Reading the interface of a minibinder for a GNAT family acetyltransferase

The target is an acetyltransferase of the GNAT family, with this sequence: MTYGVRWAHSDEASSVADLLSAFHREFDAPTPEHAVLTDRVTQLLRQDTTWALVAGKPACALALVTVRTNVWHPGGVALLDELYVAPDRRGQGIGSAMMTELARRVRAEGIGLLEVNVDEPDVDAIRFYERHCFLASEPGSSDRAFYLWQEFCAGRMRP

The starting design is an 87-residue minibinder: MTLEELLEKYNVEYEILASKFRDGELYLNVAFVNIDTDDAMAFILYAEDGELIVEEFPINYEDASEEEKEEYRDVAIDLYEETLAEQ

Here is the predicted structure of the unmutated complex.
């Protein structure tokens, strides 16, 4: 079986936006209008630091990745921002195929670290990432790091 | 079949994409990548409840026969065992 795993370009931004919208609807999360989201995805995919990986024909799965500079990793650090597989396509190895292709690219680009944030109650996701060799703590320690955030009120816009 | 024989037979290279050894347990992600096409047969291997679990997922790799899959799997298991022994 082939999963049709491929890197999406900016002219595929509408398909990527469809998948992001489907992901948010599954969790009743607010989502921008499709045209707005497509425009944002288009601009992001024109940058070398945003990657979109899709799977399926038609596309039914998406991984969205941001690469940042980092003082400890000269080749950069990749963050998996979104990983989504349409509900009727889960359990078929599509997520694993995408994660493996992502790992291949991360290595080929000389990126030293691949990160993901996972909610603690989501034991299935934690187990999935563990199978893909992710660590939740430093070797020799059981201490975990926390993802903490702070939102700032909208009142100014930056370009 | 040995690793070298597999690599020659299918015109592939292999790459240990990631490994994790924690609490006496090894997790291994290995891909066998076709030199000409960049298509891959990939595996995740780990121990669960005393058994070795082998998950196989082709990446744009079409129509592998059951014999072909079995040969890759056997070599992936050999790589896992060698890596574990080096811990």
């Amino acid at each position: 079986m082939t999963y049709g795993v491929r890197w999406a370009h900016s002219d595929e931004a509408s398909s990527v936006a469809d998948l992001l919208s489907a992901f948010h609807r599954e969790f009743d999360a607010p989502t921008p209008e499709h045209a707005v989201l497509t425009d944002r995805v288009t601009q992001l995919l024109r940058q070398d630091t945003t990657w979109a990986l899709v799977a399926g024909k038609p596309a039914c799965a998406l991984a969205l990745v941001t690469v940042r500079t980092n003082v400890w990793h000269p080749g950069g650090v990749a963050l998996l921002d979104e990983l989504y597989v349409a509900p009727d396509r889960r359990g078929q190895g599509i997520g694993s195929a995408m994660m493996t292709e992502l790992a291949r690219r991360v290595r080929a680009e000389g990126i030293g670290l691949l990160e993901v944030n996972v909610d603690e109650p989501d034991v299935d996701a934690i187990r999935f990432y563990e199978r893909h060799c992710f660590l939740a703590s430093e070797p020799g320690s059981s201490d975990r790091a926390f993802y903490l955030w702070q939102e700032f009120c909208a009142g100014r816009m930056r370009p | 079949m040995t690793l070298e024989e597999l690599l020659e037979k299918y015109n592939v290279e292999y790459e240990i994409l990631a490994s994790k050894f924690r609490d006496g347990e090894l997790y291994l992600n290995v891909a066998f990548v076709n030199i000409d096409t960049d298509d891959a047969m990939a595996f995740i291997l780990y121990a669960e409840d005393g058994e070795l679990i082998v998950e196989e997922f082709p990446i744009n790799y079409e129509d592998a026969s059951e014999e072909e899959k079995e040969e890759y799997r056997d070599v992936a298991i050999d790589l896992y065992e060698e890596t574990l022994a080096e811990q």

The structures and the changes in binding described here all come from computer prediction, with nothing measured at the bench.

The binder lays a four-stranded sheet against helices and loops of the target. On strand 1, Glu15, Ile16 and Leu17 meet the target's Arg107, and the following loop reaches toward target residues 130 to 141. Strand 3 sets Ile44 and Tyr46 against the target's Arg131, while strand 4 runs past its Ser96, Ala97 and Thr100 toward its N-terminus. The binder's Glu15, Asp38, Glu48 and Glu55 form salt bridges with target arginines. Each mutant is compared with the parent sequence, meaning the best design so far, and all mutations are in the binder.

1. Tyrosine 61, a loop residue that only grazes the target's Thr2, changes to phenylalanine. The mutant ranks lower, and the model cannot place it confidently on the target. The missing hydroxyl may matter to the binder's own structure, but such a light contact does not explain the result.

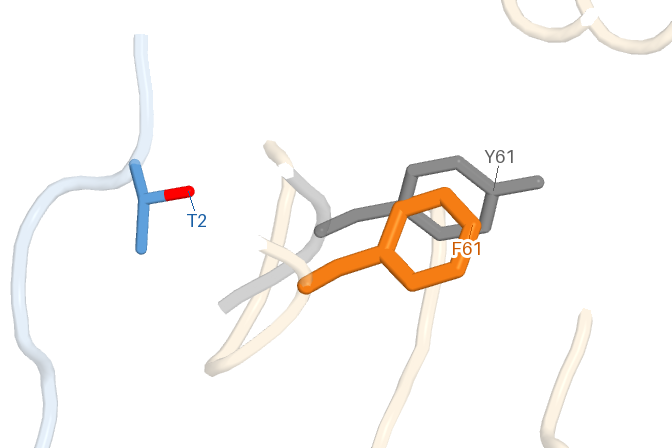
Tyrosine 61 to phenylalanine beside the target's Thr2, with the old side chain in gray, the new one in orange and target residues in blue. These views use one predicted model apiece and draw its polar contacts as dashes; the discussion ignores those that don't recur across predictions.

2. Isoleucine 16 to leucine comes together with phenylalanine 57 to glutamine. The backbone of Ile16 hydrogen-bonds to the target's Arg107, and Phe57 rests on its Ser96. Predicted binding is weaker, with no dependable bound arrangement. Leucine favors strands less than isoleucine does, and glutamine gives up an aromatic packing surface, so either or both could be responsible.

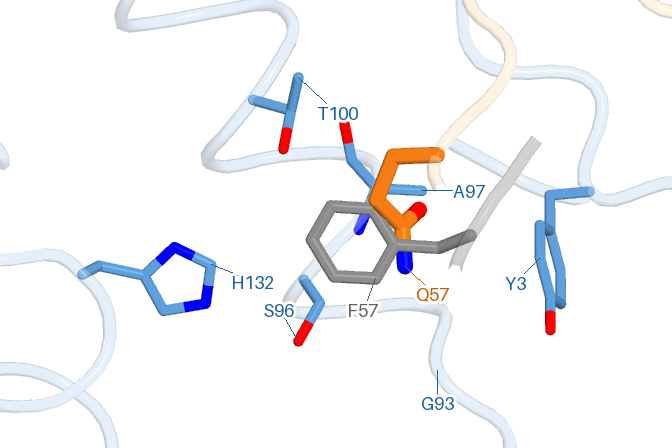
Phenylalanine 57 to glutamine, with the target's Tyr3, Gly93, Ser96, Ala97, Thr100 and His132.

3. Tyrosine 61, at the fringe of the target's Thr2, becomes tryptophan. The predicted effect is negative, and the binder's placement is uncertain. Since phenylalanine also ranks below tyrosine, an aromatic ring alone seems insufficient here.

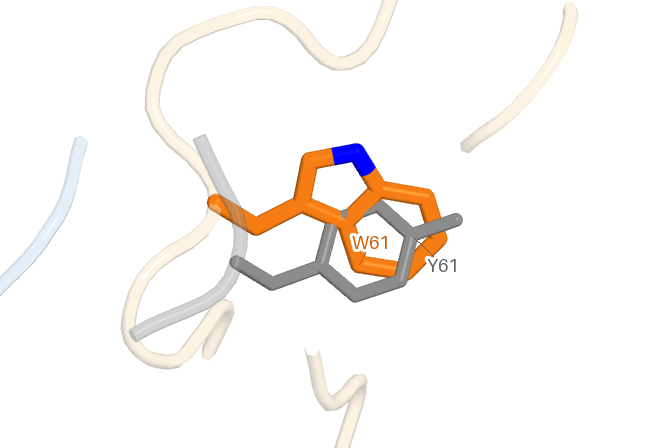
Tyrosine 61 to tryptophan, laid onto the parent's pose, with no target residue near enough to draw.

4. Alanine 18, which sits on strand 1 against the target's Cys133, changes to phenylalanine. The ranking is about the same, and the parent sequence stays. The ring still packs on Cys133, now joined by the binder's Tyr27, and Glu15 gains a salt bridge to the target's Arg104. However, Lys20 and Arg22 lose hydrogen bonds to the target's backbone, so gains and losses may cancel.

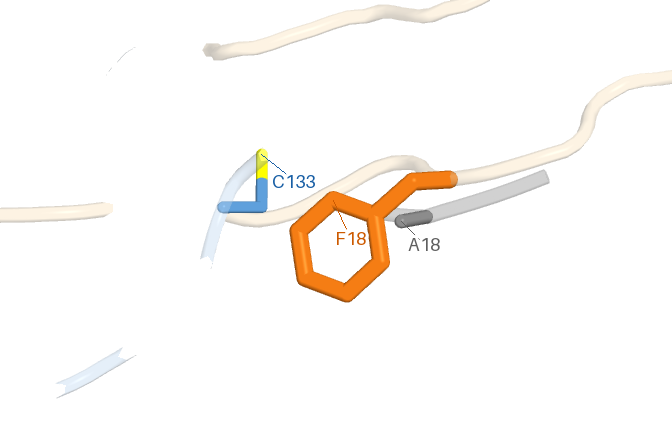
Alanine 18 to phenylalanine beside the target's Cys133.

5. The same alanine 18, next to the target's Cys133, becomes tyrosine. This mutant is less likely to bind, by the model, which finds no convincing way to dock it. Because phenylalanine is tolerated, the likely difficulty is the added hydroxyl, which needs both room and a polar partner.

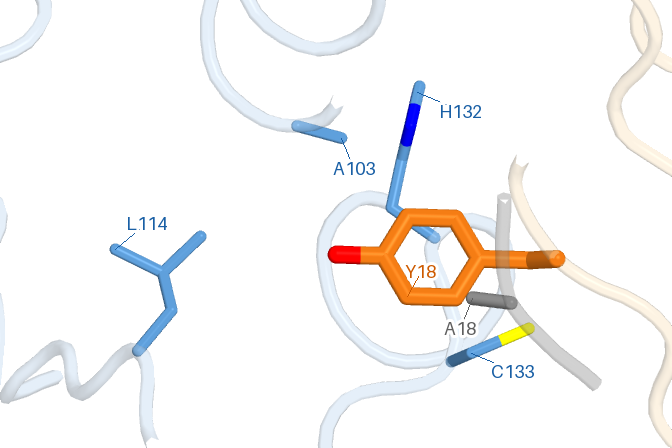
Alanine 18 to tyrosine, with the target's Ala103, Leu114, His132 and Cys133.

6. Isoleucine 59 on strand 4 packs against the target's Ala97 and Thr100, and here changes to threonine. Predicted binding weakens, and no reliable complex emerges. Threonine keeps the branched shape but is smaller and polar, which suggests that this helical patch needs hydrophobic cover.

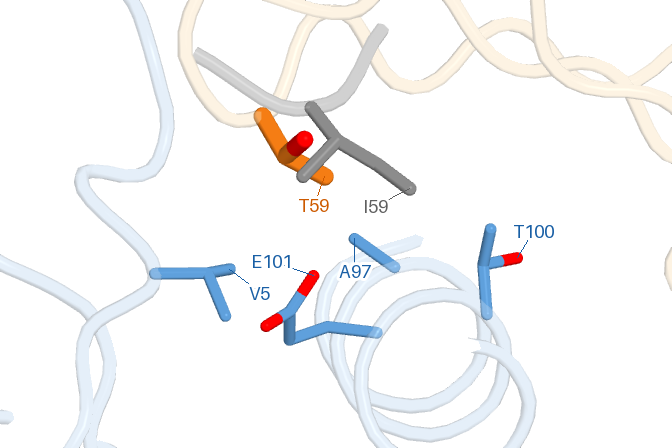
Isoleucine 59 to threonine, with the target's Val5, Ala97, Thr100 and Glu101.

7. Glutamate 48 to lysine alters the strand 3 residue that pairs with the target's Arg127. The mutant ranks lower, and its position on the target is unresolved. The charge reversal probably replaces attraction with repulsion.

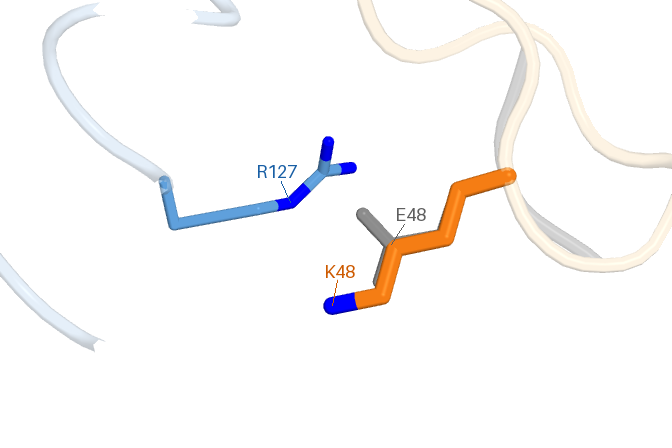
Glutamate 48 to lysine, laid onto the parent's pose, near the target's Arg127.

8. Aspartate 38, which holds the target's Arg104 through a salt bridge and a hydrogen bond from its own backbone, becomes tyrosine. Predicted binding is essentially unchanged, and the mutation is not kept. The backbone bond survives while the salt bridge goes, so this charge pair appears dispensable.

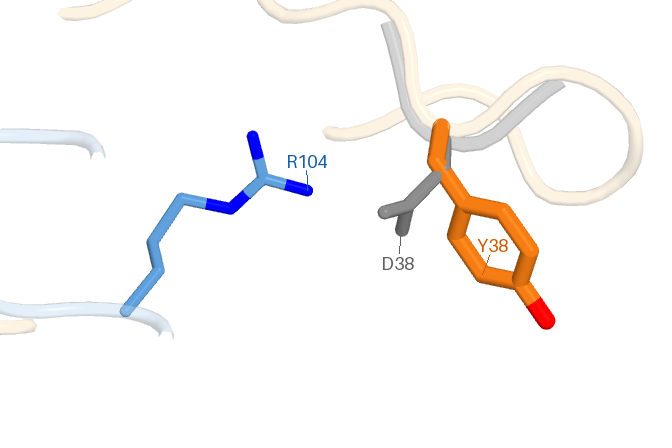
Aspartate 38 to tyrosine beside the target's Arg104.

9. Serine 19, a loop residue brushing the target's Cys133, changes to lysine. The predicted effect is negative, and the model settles on no trustworthy pose. A long, positive side chain may fit poorly here, although the original contact is too slight to establish why.

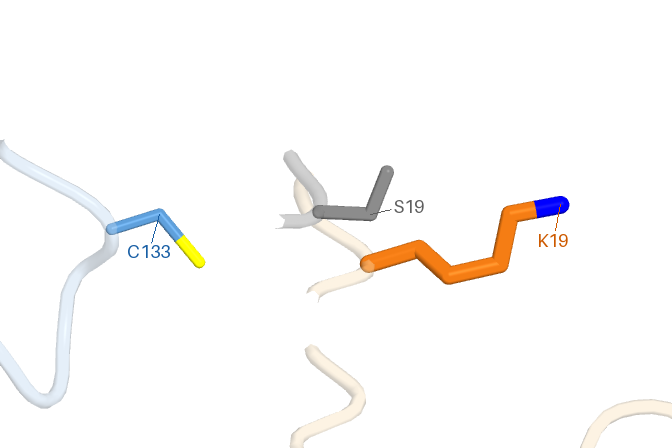
Serine 19 to lysine near the target's Cys133.

10. Lysine 20 to proline is combined with alanine 40 to methionine. Lys20 hydrogen-bonds to the target's backbone at Glu130 and Phe134 and packs on its Cys133 and Leu135, while Ala40, on strand 3, hardly reaches its Arg104. The mutant is far more likely to bind, by the model, and becomes the parent sequence. Pro20 keeps the packing without the hydrogen bonds, and Met40 now lies against Arg104. Ile59 gains contact with the target's Val5, and Asp38 loses its backbone bond to Arg104. Proline may stiffen the loop and methionine may fill a gap, but their contributions cannot be separated.

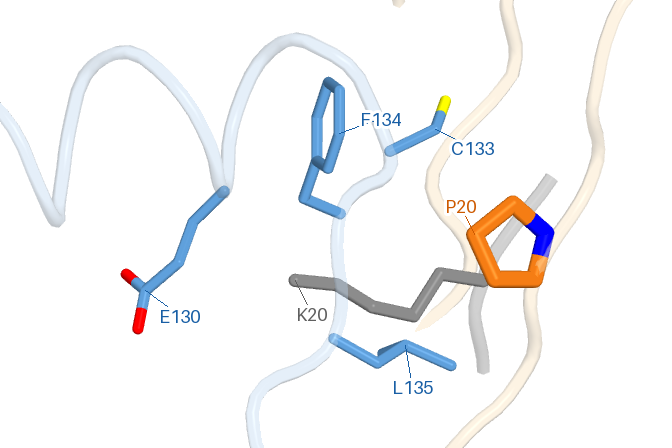
Lysine 20 to proline, with the target's Glu130, Cys133, Phe134 and Leu135.

11. Tyrosine 61, whose backbone now hydrogen-bonds to the target's Thr2, changes to glutamine. Predicted binding is weaker. Gln61 loses that bond and only skims Thr2. With phenylalanine and tryptophan also unfavorable, tyrosine's ring and hydroxyl may together help position this loop.

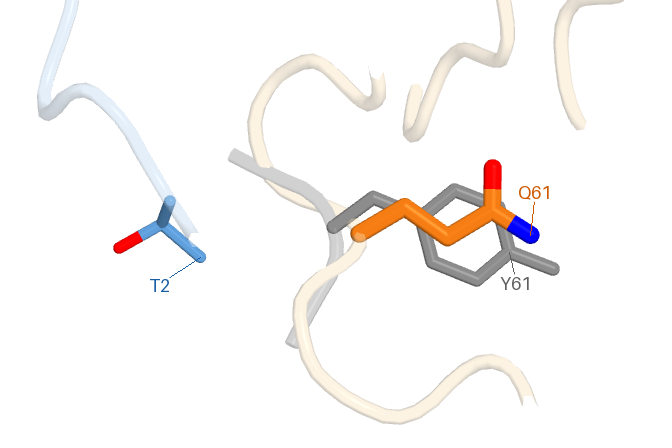
Tyrosine 61 to glutamine beside the target's Thr2.

12. Arginine 22, which in the current parent sequence packs on the target's Leu135 and Pro139, becomes lysine. The mutant ranks higher and is carried forward. Lys22 retains that packing, adds Glu138, and hydrogen-bonds to Ser137 and to the backbone of Ser137 and Ser141. Its compact charged tip may fit this target loop better than arginine's broad one.

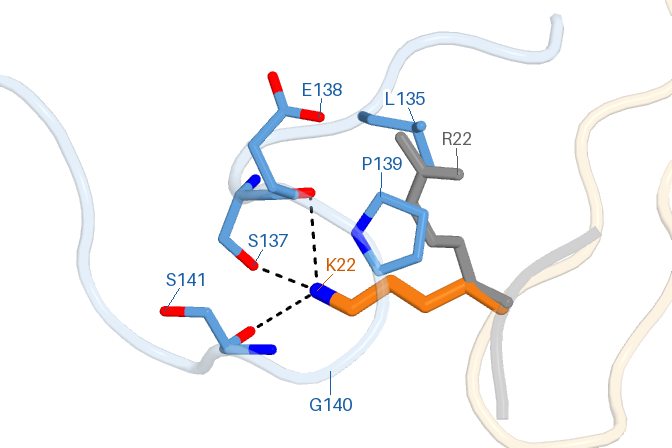
Arginine 22 to lysine, with the target's Leu135, Ser137, Glu138, Pro139, Gly140 and Ser141.

13. Phenylalanine 21, in faint contact with the target's Pro139, changes to isoleucine. The model rates this mutant less likely to bind. Ile21 just reaches the target's Leu135, while neighboring Lys22 shifts toward Glu130 and loses its hold on Ser137 and Glu138. Phenylalanine may therefore help by shaping the loop that presents Lys22.

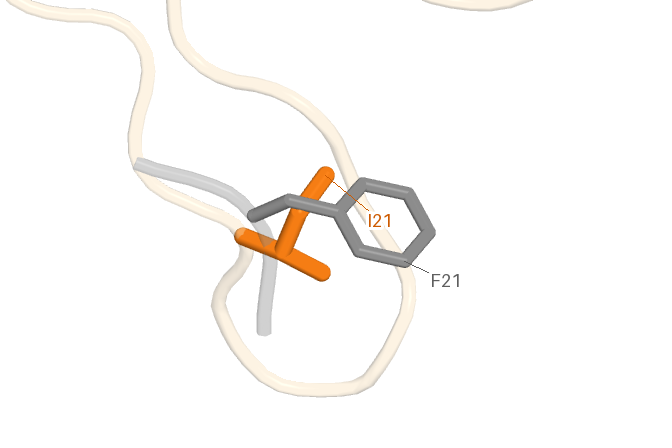
Phenylalanine 21 to isoleucine, with no target residue close enough to show.

14. Isoleucine 53, on strand 4 and without lasting target contact, becomes glutamate. The predicted effect is negative. Glu53 makes no stable contact either, but farther along the strand Phe57 leaves the target's Tyr3 and Pro58 leaves its Thr2. Replacing a hydrophobic, strand-favoring residue with a charge probably disturbs the sheet.

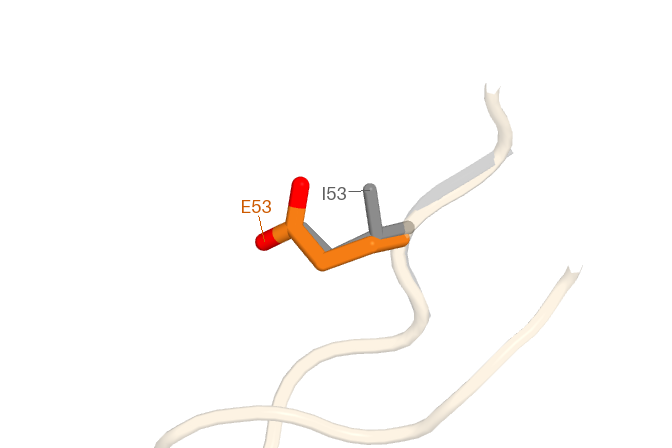
Isoleucine 53 to glutamate, with no target residue within drawing range.

15. Glutamate 55, the strand 4 salt-bridge partner of the target's Arg131, is shortened to aspartate. Predicted binding is stronger, making this the new parent sequence. Asp55 has no persistent target contact, but Asn29 gains a hydrogen bond to Arg131's backbone, and the backbone of Ile16 bonds to the target's Arg107. Leu17 moves from the target's Arg104 to its Cys133, which Ala18 and Pro20 leave. Releasing the salt bridge may let the sheet settle more favorably.

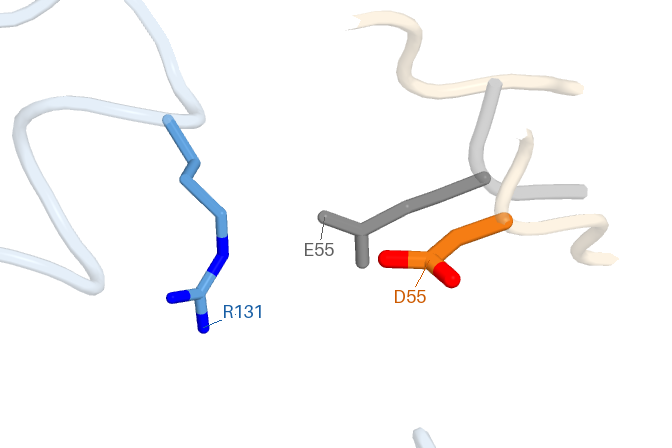
Glutamate 55 to aspartate near the target's Arg131.

16. Isoleucine 44, packed on the target's Arg131 and His132 from strand 3, changes to leucine. The mutant ranks far lower. Leu44 touches the same residues, but strand 1 shifts: Leu17 returns to Arg104, Ala18 and Pro20 return to Cys133, and Glu15's packing and Ile16's hydrogen bond with Arg107 disappear. Branching next to the backbone may be what seats the sheet, although the size of the drop is hard to explain from contacts alone.

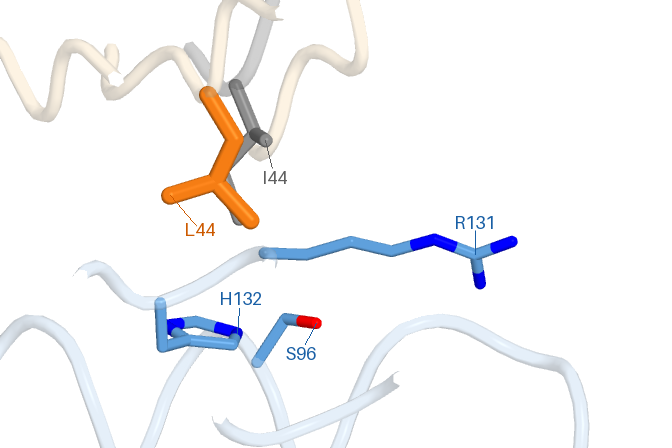
Isoleucine 44 to leucine, with the target's Ser96, Arg131 and His132.

The best design is mutant 15, which carries lysine 20 to proline, arginine 22 to lysine, alanine 40 to methionine and glutamate 55 to aspartate. It ranks far higher than the starting design, and its interface is predicted with confidence.

Final sequence: MTLEELLEKYNVEYEILASPFKDGELYLNVAFVNIDTDDMMAFILYAEDGELIVDEFPINYEDASEEEKEEYRDVAIDLYEETLAEQ

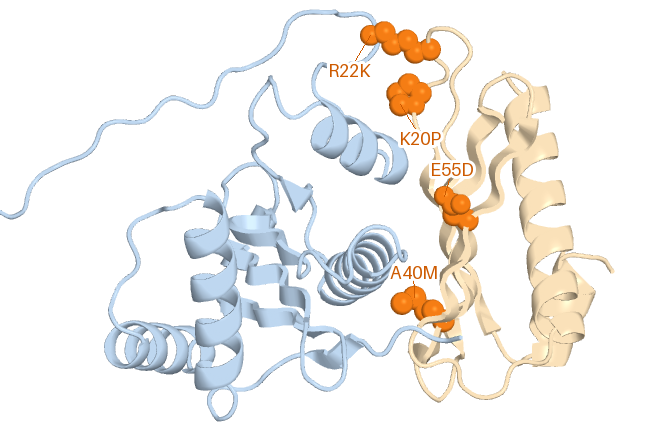
The final complex, with the target in pale blue, the binder in pale orange and the side chains that differ from the start as orange spheres.

For this target, the predictions favor a sheet with closely fitted nonpolar side chains. The binder's Ile44 and Tyr46 cover the target's Arg131, Ile59 covers Val5, Ala97 and Thr100, Phe57 lies on Tyr3, Gly93 and Ser96, and Met40 spans Thr100, Glu101 and Arg104. Around this core, Glu15 and Ile16 hold the target's Arg107, Leu17 meets Cys133, Tyr27 and Asn29 engage the helix around Arg131, and Pro58, Asn60 and Tyr61 hydrogen-bond to the target's N-terminal segment. The model prefers Pro20 and Met40 as a pair, along with Phe21, Ile53, Tyr61 and lysine at 22, although Lys22's contacts are not evident in the final complex.

Salt bridges appear unequal in value: the one at binder position 38 is expendable, and the shorter aspartate is favored at 55, whereas reversing the charge at 48 is unfavorable. The predictions also argue against leucine at 44, a small polar residue at 59, tyrosine at 18, lysine at 19 and a negative charge at 53.